Side-chain replacements in an antibody Fv designed against HicA

Target, the bacterial toxin HicA: MPRKLPQVSGDELLRALKRLGFVEQRQRGSHVHLKRLSDNRRLTVPIHKGKTIPPGTLRAILRDGELSVEDLIANL

Starting Fv: VH: EVQLQESGPSLVKPSQTLSLTCSVTGDSITSGFWNWIRKFPGNKLEYMGYIDYDGYTRYNPSLESRISITRDTSKNQYYLQLNSVTTEDTATYFCARMKTGLTIDYWGQGTTLTVSS VL: QAVVTQESALTTSPGETVTLTCRSSTGAIASHNIVNWVQEKPDHLFTGLIGGFLKRIPGVPARFSGSLIGDKAALTITGAQTEDEAIYFCALKGPNKWVFGGGTKLTVL

The predicted pose of the binder on its target:
Amino acid sequence: MPRKLPQVSGDELLRALKRLGFVEQRQRGSHVHLKRLSDNRRLTVPIHKGKTIPPGTLRAILRDGELSVEDLIANL
Amino acid sequence: EVQLQESGPSLVKPSQTLSLTCSVTGDSITSGFWNWIRKFPGNKLEYMGYIDYDGYTRYNPSLESRISITRDTSKNQYYLQLNSVTTEDTATYFCARMKTGLTIDYWGQGTTLTVSS
Amino acid sequence: QAVVTQESALTTSPGETVTLTCRSSTGAIASHNIVNWVQEKPDHLFTGLIGGFLKRIPGVPARFSGSLIGDKAALTITGAQTEDEAIYFCALKGPNKWVFGGGTKLTVL
């Protein structure tokens, strides 16, 4: 794998997703729901203070958003 | 330094399956998104679909019943298969890279395929 | 179904500034939209110019810039050169596909 998946918190991921065109719609408990207005793609990000997002969960979020690791790194 | 090169037959008969190869050098297909795009006579471009860094695919809905995109990471190649072709599938076929999900940056040279009896 | 419309042809001269436009049938192209611009030279030589959020792709000459003008996306070539004679396509990213415009043939005389 040419690029390593970074360790990020939910807050760091939310910030990156907003730079990538996602808009926070609502928060429901520990989950923040976002939508990208260009293509109506929806994402849900778990927020747990002081914790990084598990790698498998982060990978699934990126795939659901049509985002690469390069997209994430460039917007952290 | 990233290069994509299409290869495959130049002529296919109606009802057969079109099969093309994209060979990638200068980057790994295990990162980014790897696309097929075709250009019809008359300058009409049509996006066909991609295979991503994890092997998941996404297809243009208009082609979904006929298209398959696969890869061989050990050869750094990805493939297009289009079933049940008609003369309307006559086009120049391109592979193209999206290093990010936002930008199509590198294109292959294209390979022209004619569907004719 | 989205239809993306471009000028069919434009003519400019070396050193002049020319702007190509791209319009969507589904509404205004806004800052949240993902628009790409690509150049086609003979024989099927495609090169990406402008990527998402109007960013110039690395290695592309600085004379190429992307912008939004009113409801449309725009590609501006500031100080056109003879090698810029080409067909220029815009592409809008949708949920499951890119939608390309019909291309603008730019002649540089």

The site centred on HicA's Glu66–Leu67–Ser68 loop, flanked by helical Arg59, Arg63, Glu70 and Asp71. It extended to the N-terminus, Leu20 and the stretch from Arg36 to Arg41. All structures and binding outcomes here were computed, and none was measured.

Binder residues are always marked heavy or light, and unmarked residues belong to HicA. Numbering is sequential along each chain. Each trial began from the best design so far and was compared with it, and replacements were carried forward only where stated.

1. Heavy Leu102Phe changed a CDR-H3 residue that only grazed Leu20, Arg36 and Asp71. Predicted binding improved, and the replacement was kept. The ring rested against Leu20, Leu67 and Asp71, probably filling a partly hydrophobic space that leucine had left open.

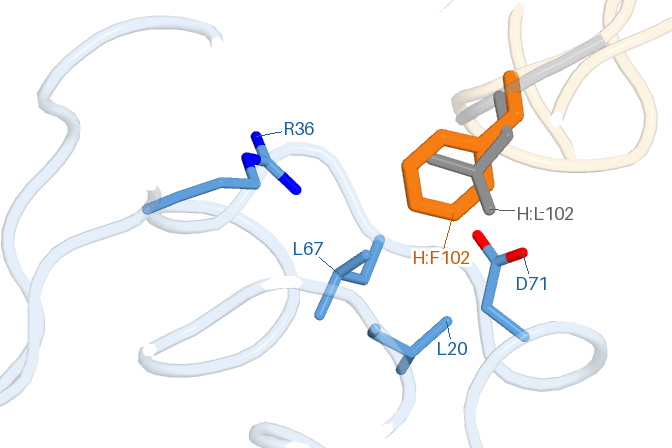
Heavy Leu102Phe, with the old side chain gray, the new one orange, and target Leu20, Arg36, Leu67 and Asp71 blue. In every panel, a dashed line is a polar contact in that particular model; the description keeps to bonds found in a majority of the models.

2. Heavy Ser31Arg/Met98Arg came with light His32Tyr. The serine had touched Pro2, the histidine Leu37 and Ser38, and the methionine nothing consistently. The design was predicted to bind better, and all three were kept. Heavy Arg31 hydrogen-bonded to the Met1 backbone despite nearby Arg3, heavy Arg98 formed a salt bridge with Glu66, and light Tyr32 retained the histidine's contacts. The new polar links may have outweighed those lost from CDR-H2.

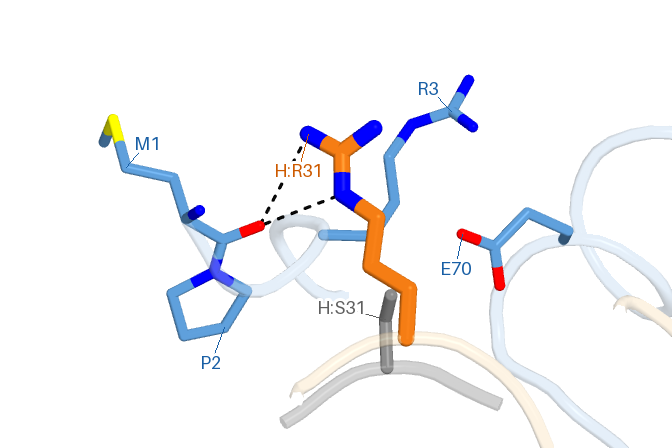
Heavy Ser31Arg with target Met1, Pro2, Arg3 and Glu70.

3. Heavy Asp54Glu lengthened a CDR-H2 acid that paired with Arg59. This was computed to be favorable and was carried forward. Glutamate bridged both Arg59 and Arg63, presumably thanks to its longer reach. Meanwhile, Glu66 regained a hydrogen bond from heavy Tyr50 and lost its salt bridge with heavy Arg98.

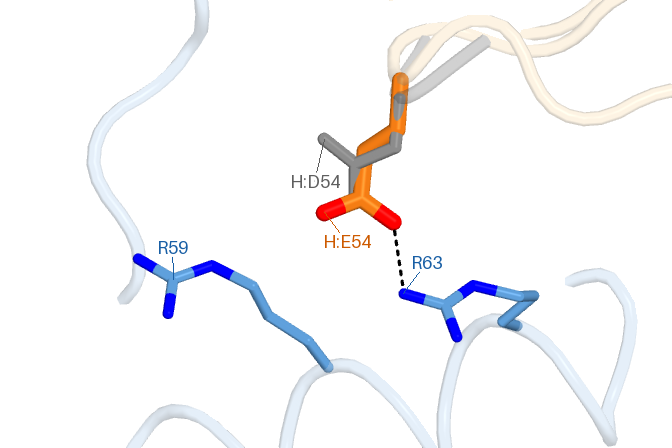
Heavy Asp54Glu with target Arg59 and Arg63.

4. Heavy Arg31Ser/Asp52Asn was combined with light Ser31Glu. The arginine had engaged Met1 and Arg3, the aspartate had brushed Arg63, and light Ser31 had no stable partner. Predicted binding was reduced. Heavy Ser31 only skimmed Pro2 and Glu70, and the other new residues made no lasting contact. A looser hold on the target's N-terminus was a likely contributor.

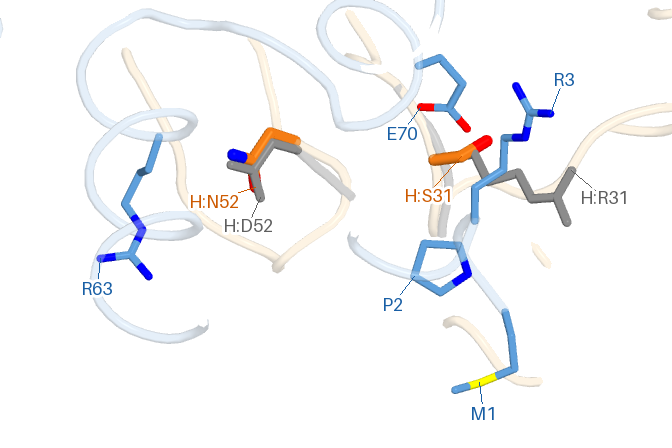
Heavy Arg31Ser/Asp52Asn with target Met1, Pro2, Arg3, Arg63 and Glu70.

5. Heavy Tyr53Ile/Arg58Met accompanied light Pro95Arg. The tyrosine had hydrogen-bonded to the Leu67 backbone and covered Ser68 and Val69, the arginine had paired with Glu66, and the proline had contacted Asp39 and Arg41. The design was predicted to bind far worse. Both new heavy residues hardly reached HicA, while light Arg95 bonded to the Asn40 backbone but lay against Arg41. Lost central contacts and charge repulsion could both have contributed.

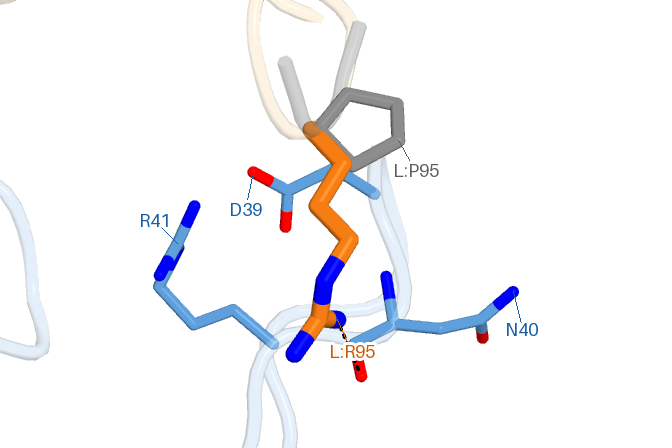
Light Pro95Arg with target Asp39, Asn40 and Arg41.

6. Light Ile34Thr altered a CDR-L1 residue in marginal contact with Arg36 and Ser38. It was computed to be unfavorable. Threonine had no steady partner, and hydrogen bonds from heavy Arg98 to Glu66 and heavy Lys99 to Ser68 disappeared, suggesting an indirect effect on CDR-H3.

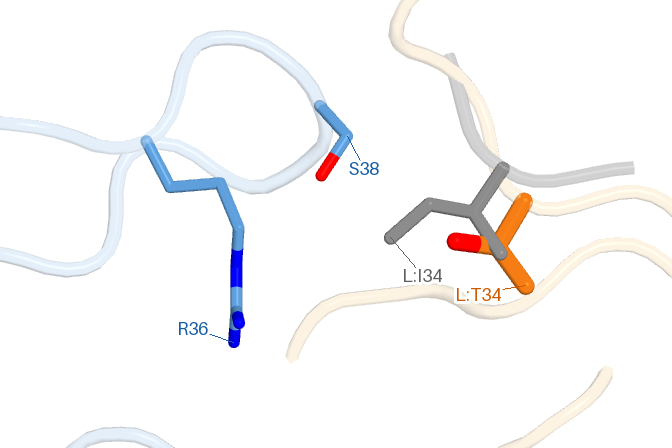
Light Ile34Thr with target Arg36 and Ser38.

7. Heavy Tyr56Phe/Lys99Asn was joined by light Asn33Phe. The tyrosine had lain against Arg63, the lysine had contacted Ser68 and Glu70, and the asparagine had grazed Ser38. Predicted binding was essentially unchanged. Both phenylalanines kept the earlier contacts, but heavy Asn99 disengaged. A new salt bridge between heavy Arg98 and Asp71 may have compensated.

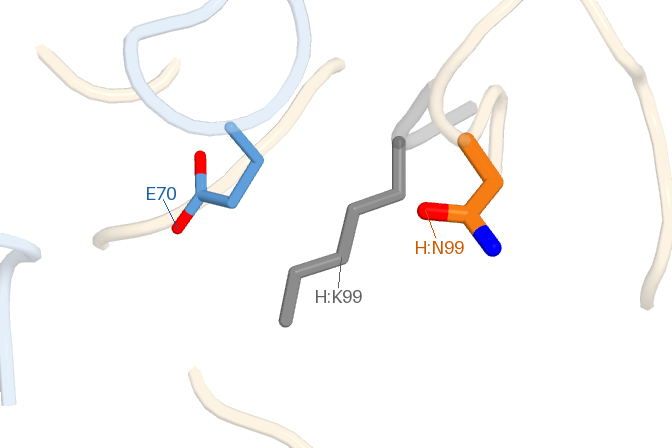
Heavy Lys99Asn with target Glu70.

8. Heavy Thr103Ala came with light Asn33Asp/Lys97Ala. Of the old residues, only the asparagine reached HicA, faintly, at Ser38. Predicted binding improved, and all three were kept. The new residues were no more engaged, although light Phe53 gained contact with Gly21 and some heavy-chain contacts lapsed. The contacts did not clearly explain the gain.

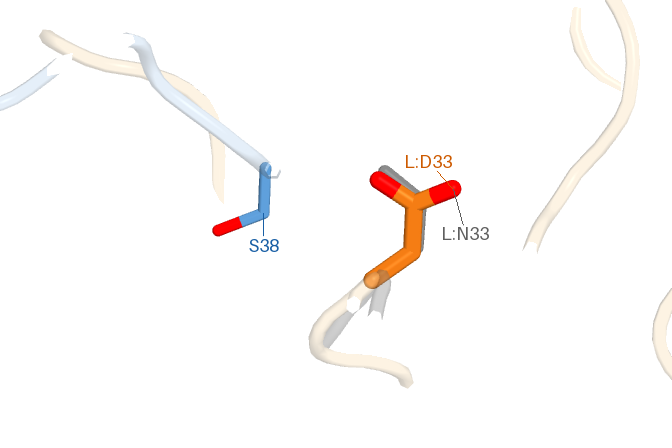
Light Asn33Asp with target Ser38.

9. Heavy Thr30Ile/Lys99His was tried with light Ile34Gly. The threonine had hydrogen-bonded to the Met1 backbone and touched Pro2, the lysine had met Ser68 and Glu70, and the isoleucine had skimmed Arg36 and Ser38. Predicted binding fell sharply. Heavy Ile30 touched Met1 and Pro2 without the hydrogen bond, heavy His99 lost contact, and light Gly34 only brushed Ser38. Heavy Arg31 also slipped off Pro2 and Arg3, so several losses probably added up.

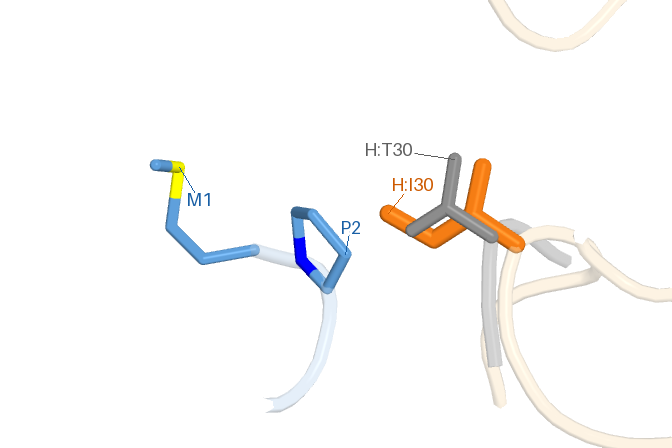
Heavy Thr30Ile with target Met1 and Pro2.

10. Heavy Arg31Ser alone removed the side chain that bonded to Met1 and lay along Pro2 and Arg3. The design was predicted to bind worse. Serine hydrogen-bonded to Glu70 instead, and heavy Thr30 lost its own bond to Met1. Arginine's hold on the N-terminus apparently outweighed any repulsion from Arg3.

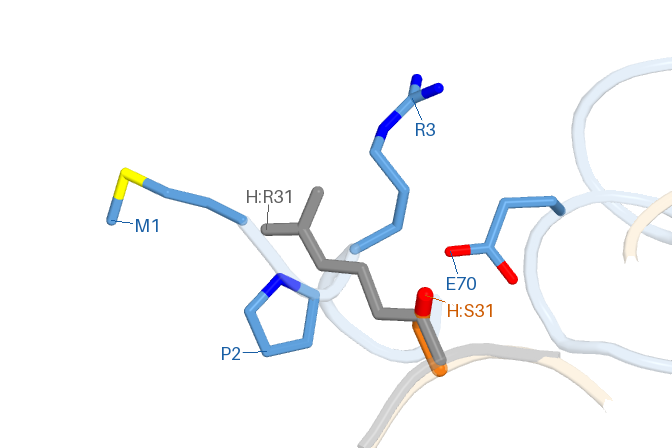
Heavy Arg31Ser with target Met1, Pro2, Arg3 and Glu70.

11. Heavy Gly32Ser added a side chain where CDR-H1 just reached Ser68 and Glu70. The replacement was computed to be unfavorable. Serine only grazed Glu70, while heavy Thr30 and heavy Arg31 lost N-terminal contacts. Glycine may have allowed the loop shape those neighbours needed.

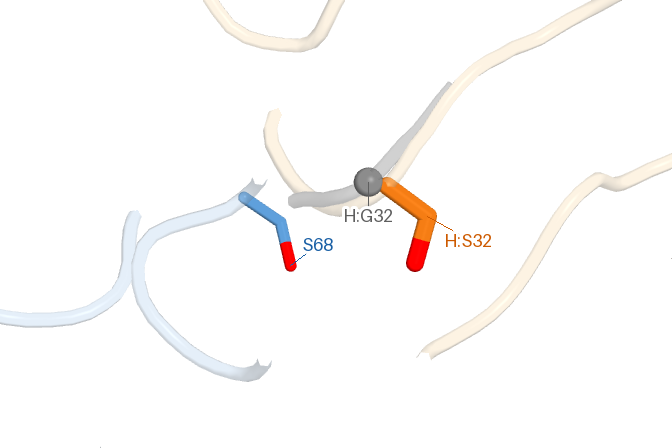
Heavy Gly32Ser with target Ser68.

12. Heavy Tyr56Phe removed the hydroxyl from a ring resting on Arg63. Predicted binding stayed about the same. Phenylalanine made the same contact, suggesting that the hydroxyl contributed little.

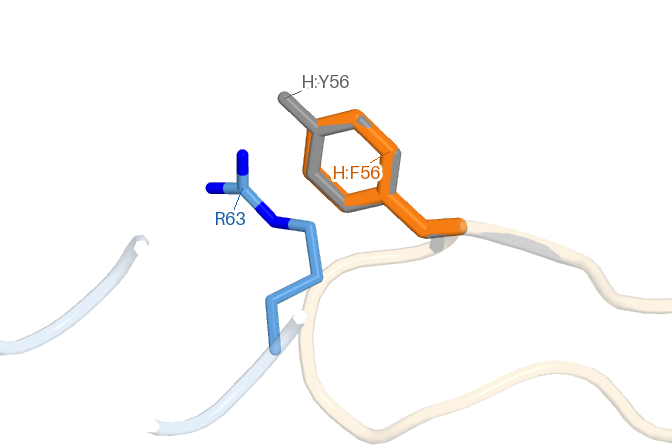
Heavy Tyr56Phe with target Arg63.

13. Light Asp33Gly removed a side chain that brushed Ser38. The change was computed to be roughly neutral. Glycine made no stable contact, and nearby light-chain residues traded some contacts for others, consistent with an adaptable interface edge.

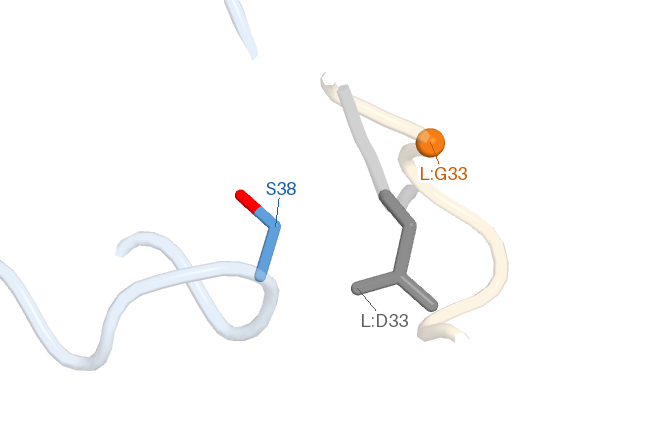
Light Asp33Gly with target Ser38.

14. Light Ile34Thr was made with the trial 8 replacements in place, where the isoleucine still grazed Arg36 and Ser38. Predicted binding was about unchanged. Threonine skimmed Ser38, and the CDR-H3 hydrogen bonds lost in trial 6 survived, so its effect seemed to depend on the surrounding sequence.

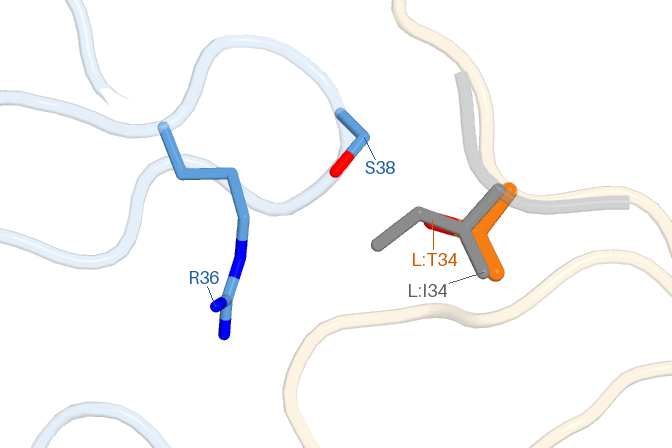
Light Ile34Thr with target Arg36 and Ser38.

15. Heavy Phe33Trp/Tyr56Trp/Gly101Lys enlarged residues that contacted the Glu66–Ser68 loop, Arg63 and Asp71, respectively. The combination was computed to be strongly unfavorable. Each position kept its contacts, but heavy Thr30 came away from Met1 and Pro2. The added bulk may have shifted the fit, though no single replacement could be blamed.

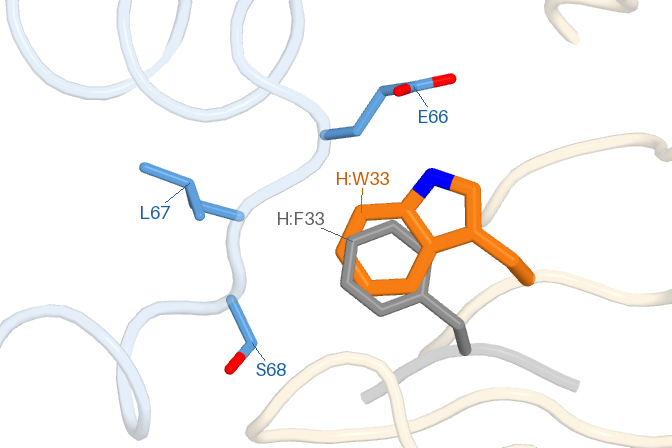
Heavy Phe33Trp with target Glu66, Leu67 and Ser68.

16. Heavy Tyr53Arg exchanged the residue that bonded to the Leu67 backbone and covered Ser68 and Val69. Predicted binding was reduced. Arginine still touched Val69 but bonded to the Arg3 backbone instead, apparently a poor substitute for tyrosine's hold on the central loop.

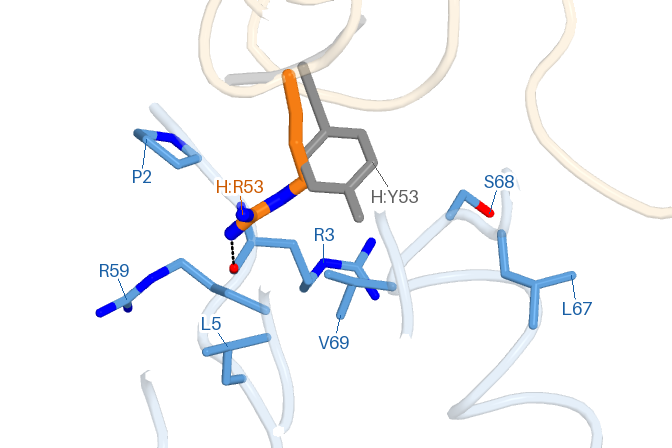
Heavy Tyr53Arg with target residues including Arg3, Leu67, Ser68 and Val69.

17. Heavy Arg31Lys/Asp52Gln was paired with light Ile34Phe. The arginine had engaged Met1 through Arg3, the aspartate had grazed Arg63, and the isoleucine had brushed Arg36 and Ser38. The design was predicted to bind much worse. Heavy Lys31 only skimmed Glu70, heavy Gln52 remained marginal, and light Phe34 leaned on Arg36. Positive charge alone seemed unable to preserve arginine's contacts, although the other replacements may have shared the cost.

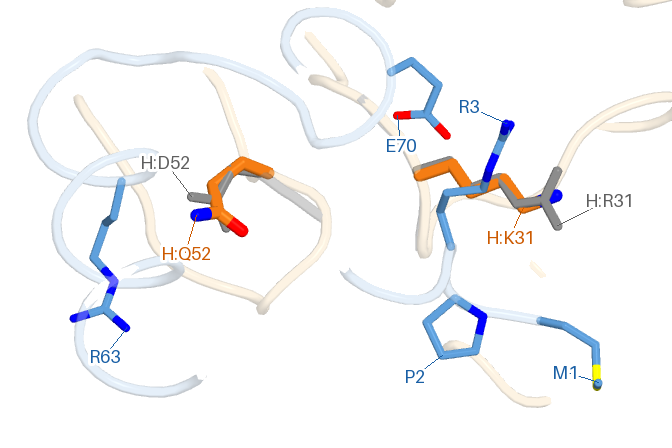
Heavy Arg31Lys/Asp52Gln with target Met1, Pro2, Arg3, Arg63 and Glu70.

18. Light Asp33Ile put a hydrophobic side chain where aspartate had just reached Ser38. Predicted binding hardly moved. Isoleucine touched Ser38 just as faintly. Together with trial 13, this suggested that the negative charge was dispensable here.

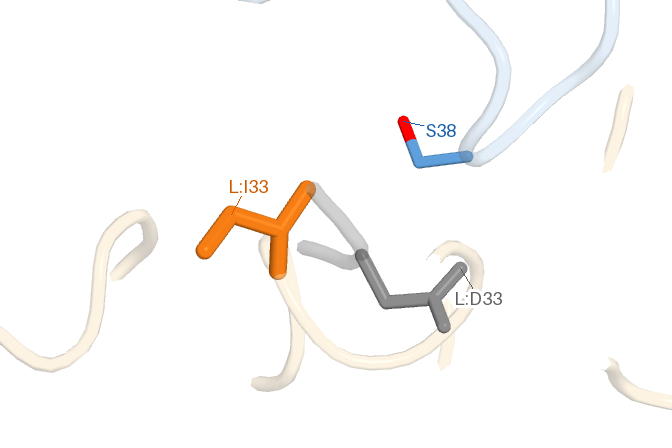
Light Asp33Ile with target Ser38.

The best design overall came from trial 8 and carried heavy Ser31Arg/Asp54Glu/Met98Arg/Leu102Phe/Thr103Ala and light His32Tyr/Asn33Asp/Lys97Ala. It was predicted to bind far better than the start, with a confidently modelled interface.

Final Fv: VH: EVQLQESGPSLVKPSQTLSLTCSVTGDSITRGFWNWIRKFPGNKLEYMGYIDYEGYTRYNPSLESRISITRDTSKNQYYLQLNSVTTEDTATYFCARRKTGFAIDYWGQGTTLTVSS VL: QAVVTQESALTTSPGETVTLTCRSSTGAIASYDIVNWVQEKPDHLFTGLIGGFLKRIPGVPARFSGSLIGDKAALTITGAQTEDEAIYFCALKGPNAWVFGGGTKLTVL

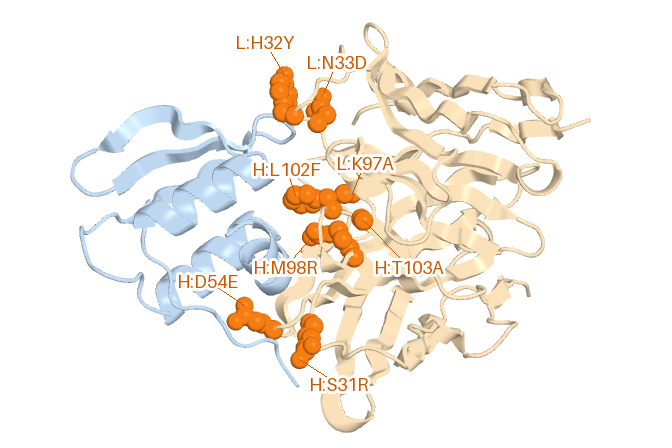
The final complex, with HicA pale blue, the Fv pale orange, and side chains that differ from the start as orange spheres.

Against HicA, the predictions favored aromatic side chains around the Glu66–Ser68 loop: heavy Phe33, heavy Phe102 and heavy Tyr53, which also bonded to its backbone. Glu66 was met by polar and basic partners in heavy Tyr50, heavy Arg58, heavy Arg98 and light Lys93. The basic helix carrying Arg63 suited the longer acid of heavy Glu54 and accepted either tyrosine or phenylalanine at heavy 56. At the target's N-terminus, the predictions favored hydrogen bonds from heavy Thr30 and heavy Arg31, with glycine retained at heavy 32.

Light 33 tolerated varied side chains, whereas light 34 depended on context. The predictions argued against serine at heavy 31 or 32 and against giving up heavy Tyr53. Less certainly, because these changes came in groups, they also disfavored removing heavy Arg58, placing an arginine against target Arg41, and enlarging several already engaged residues at once.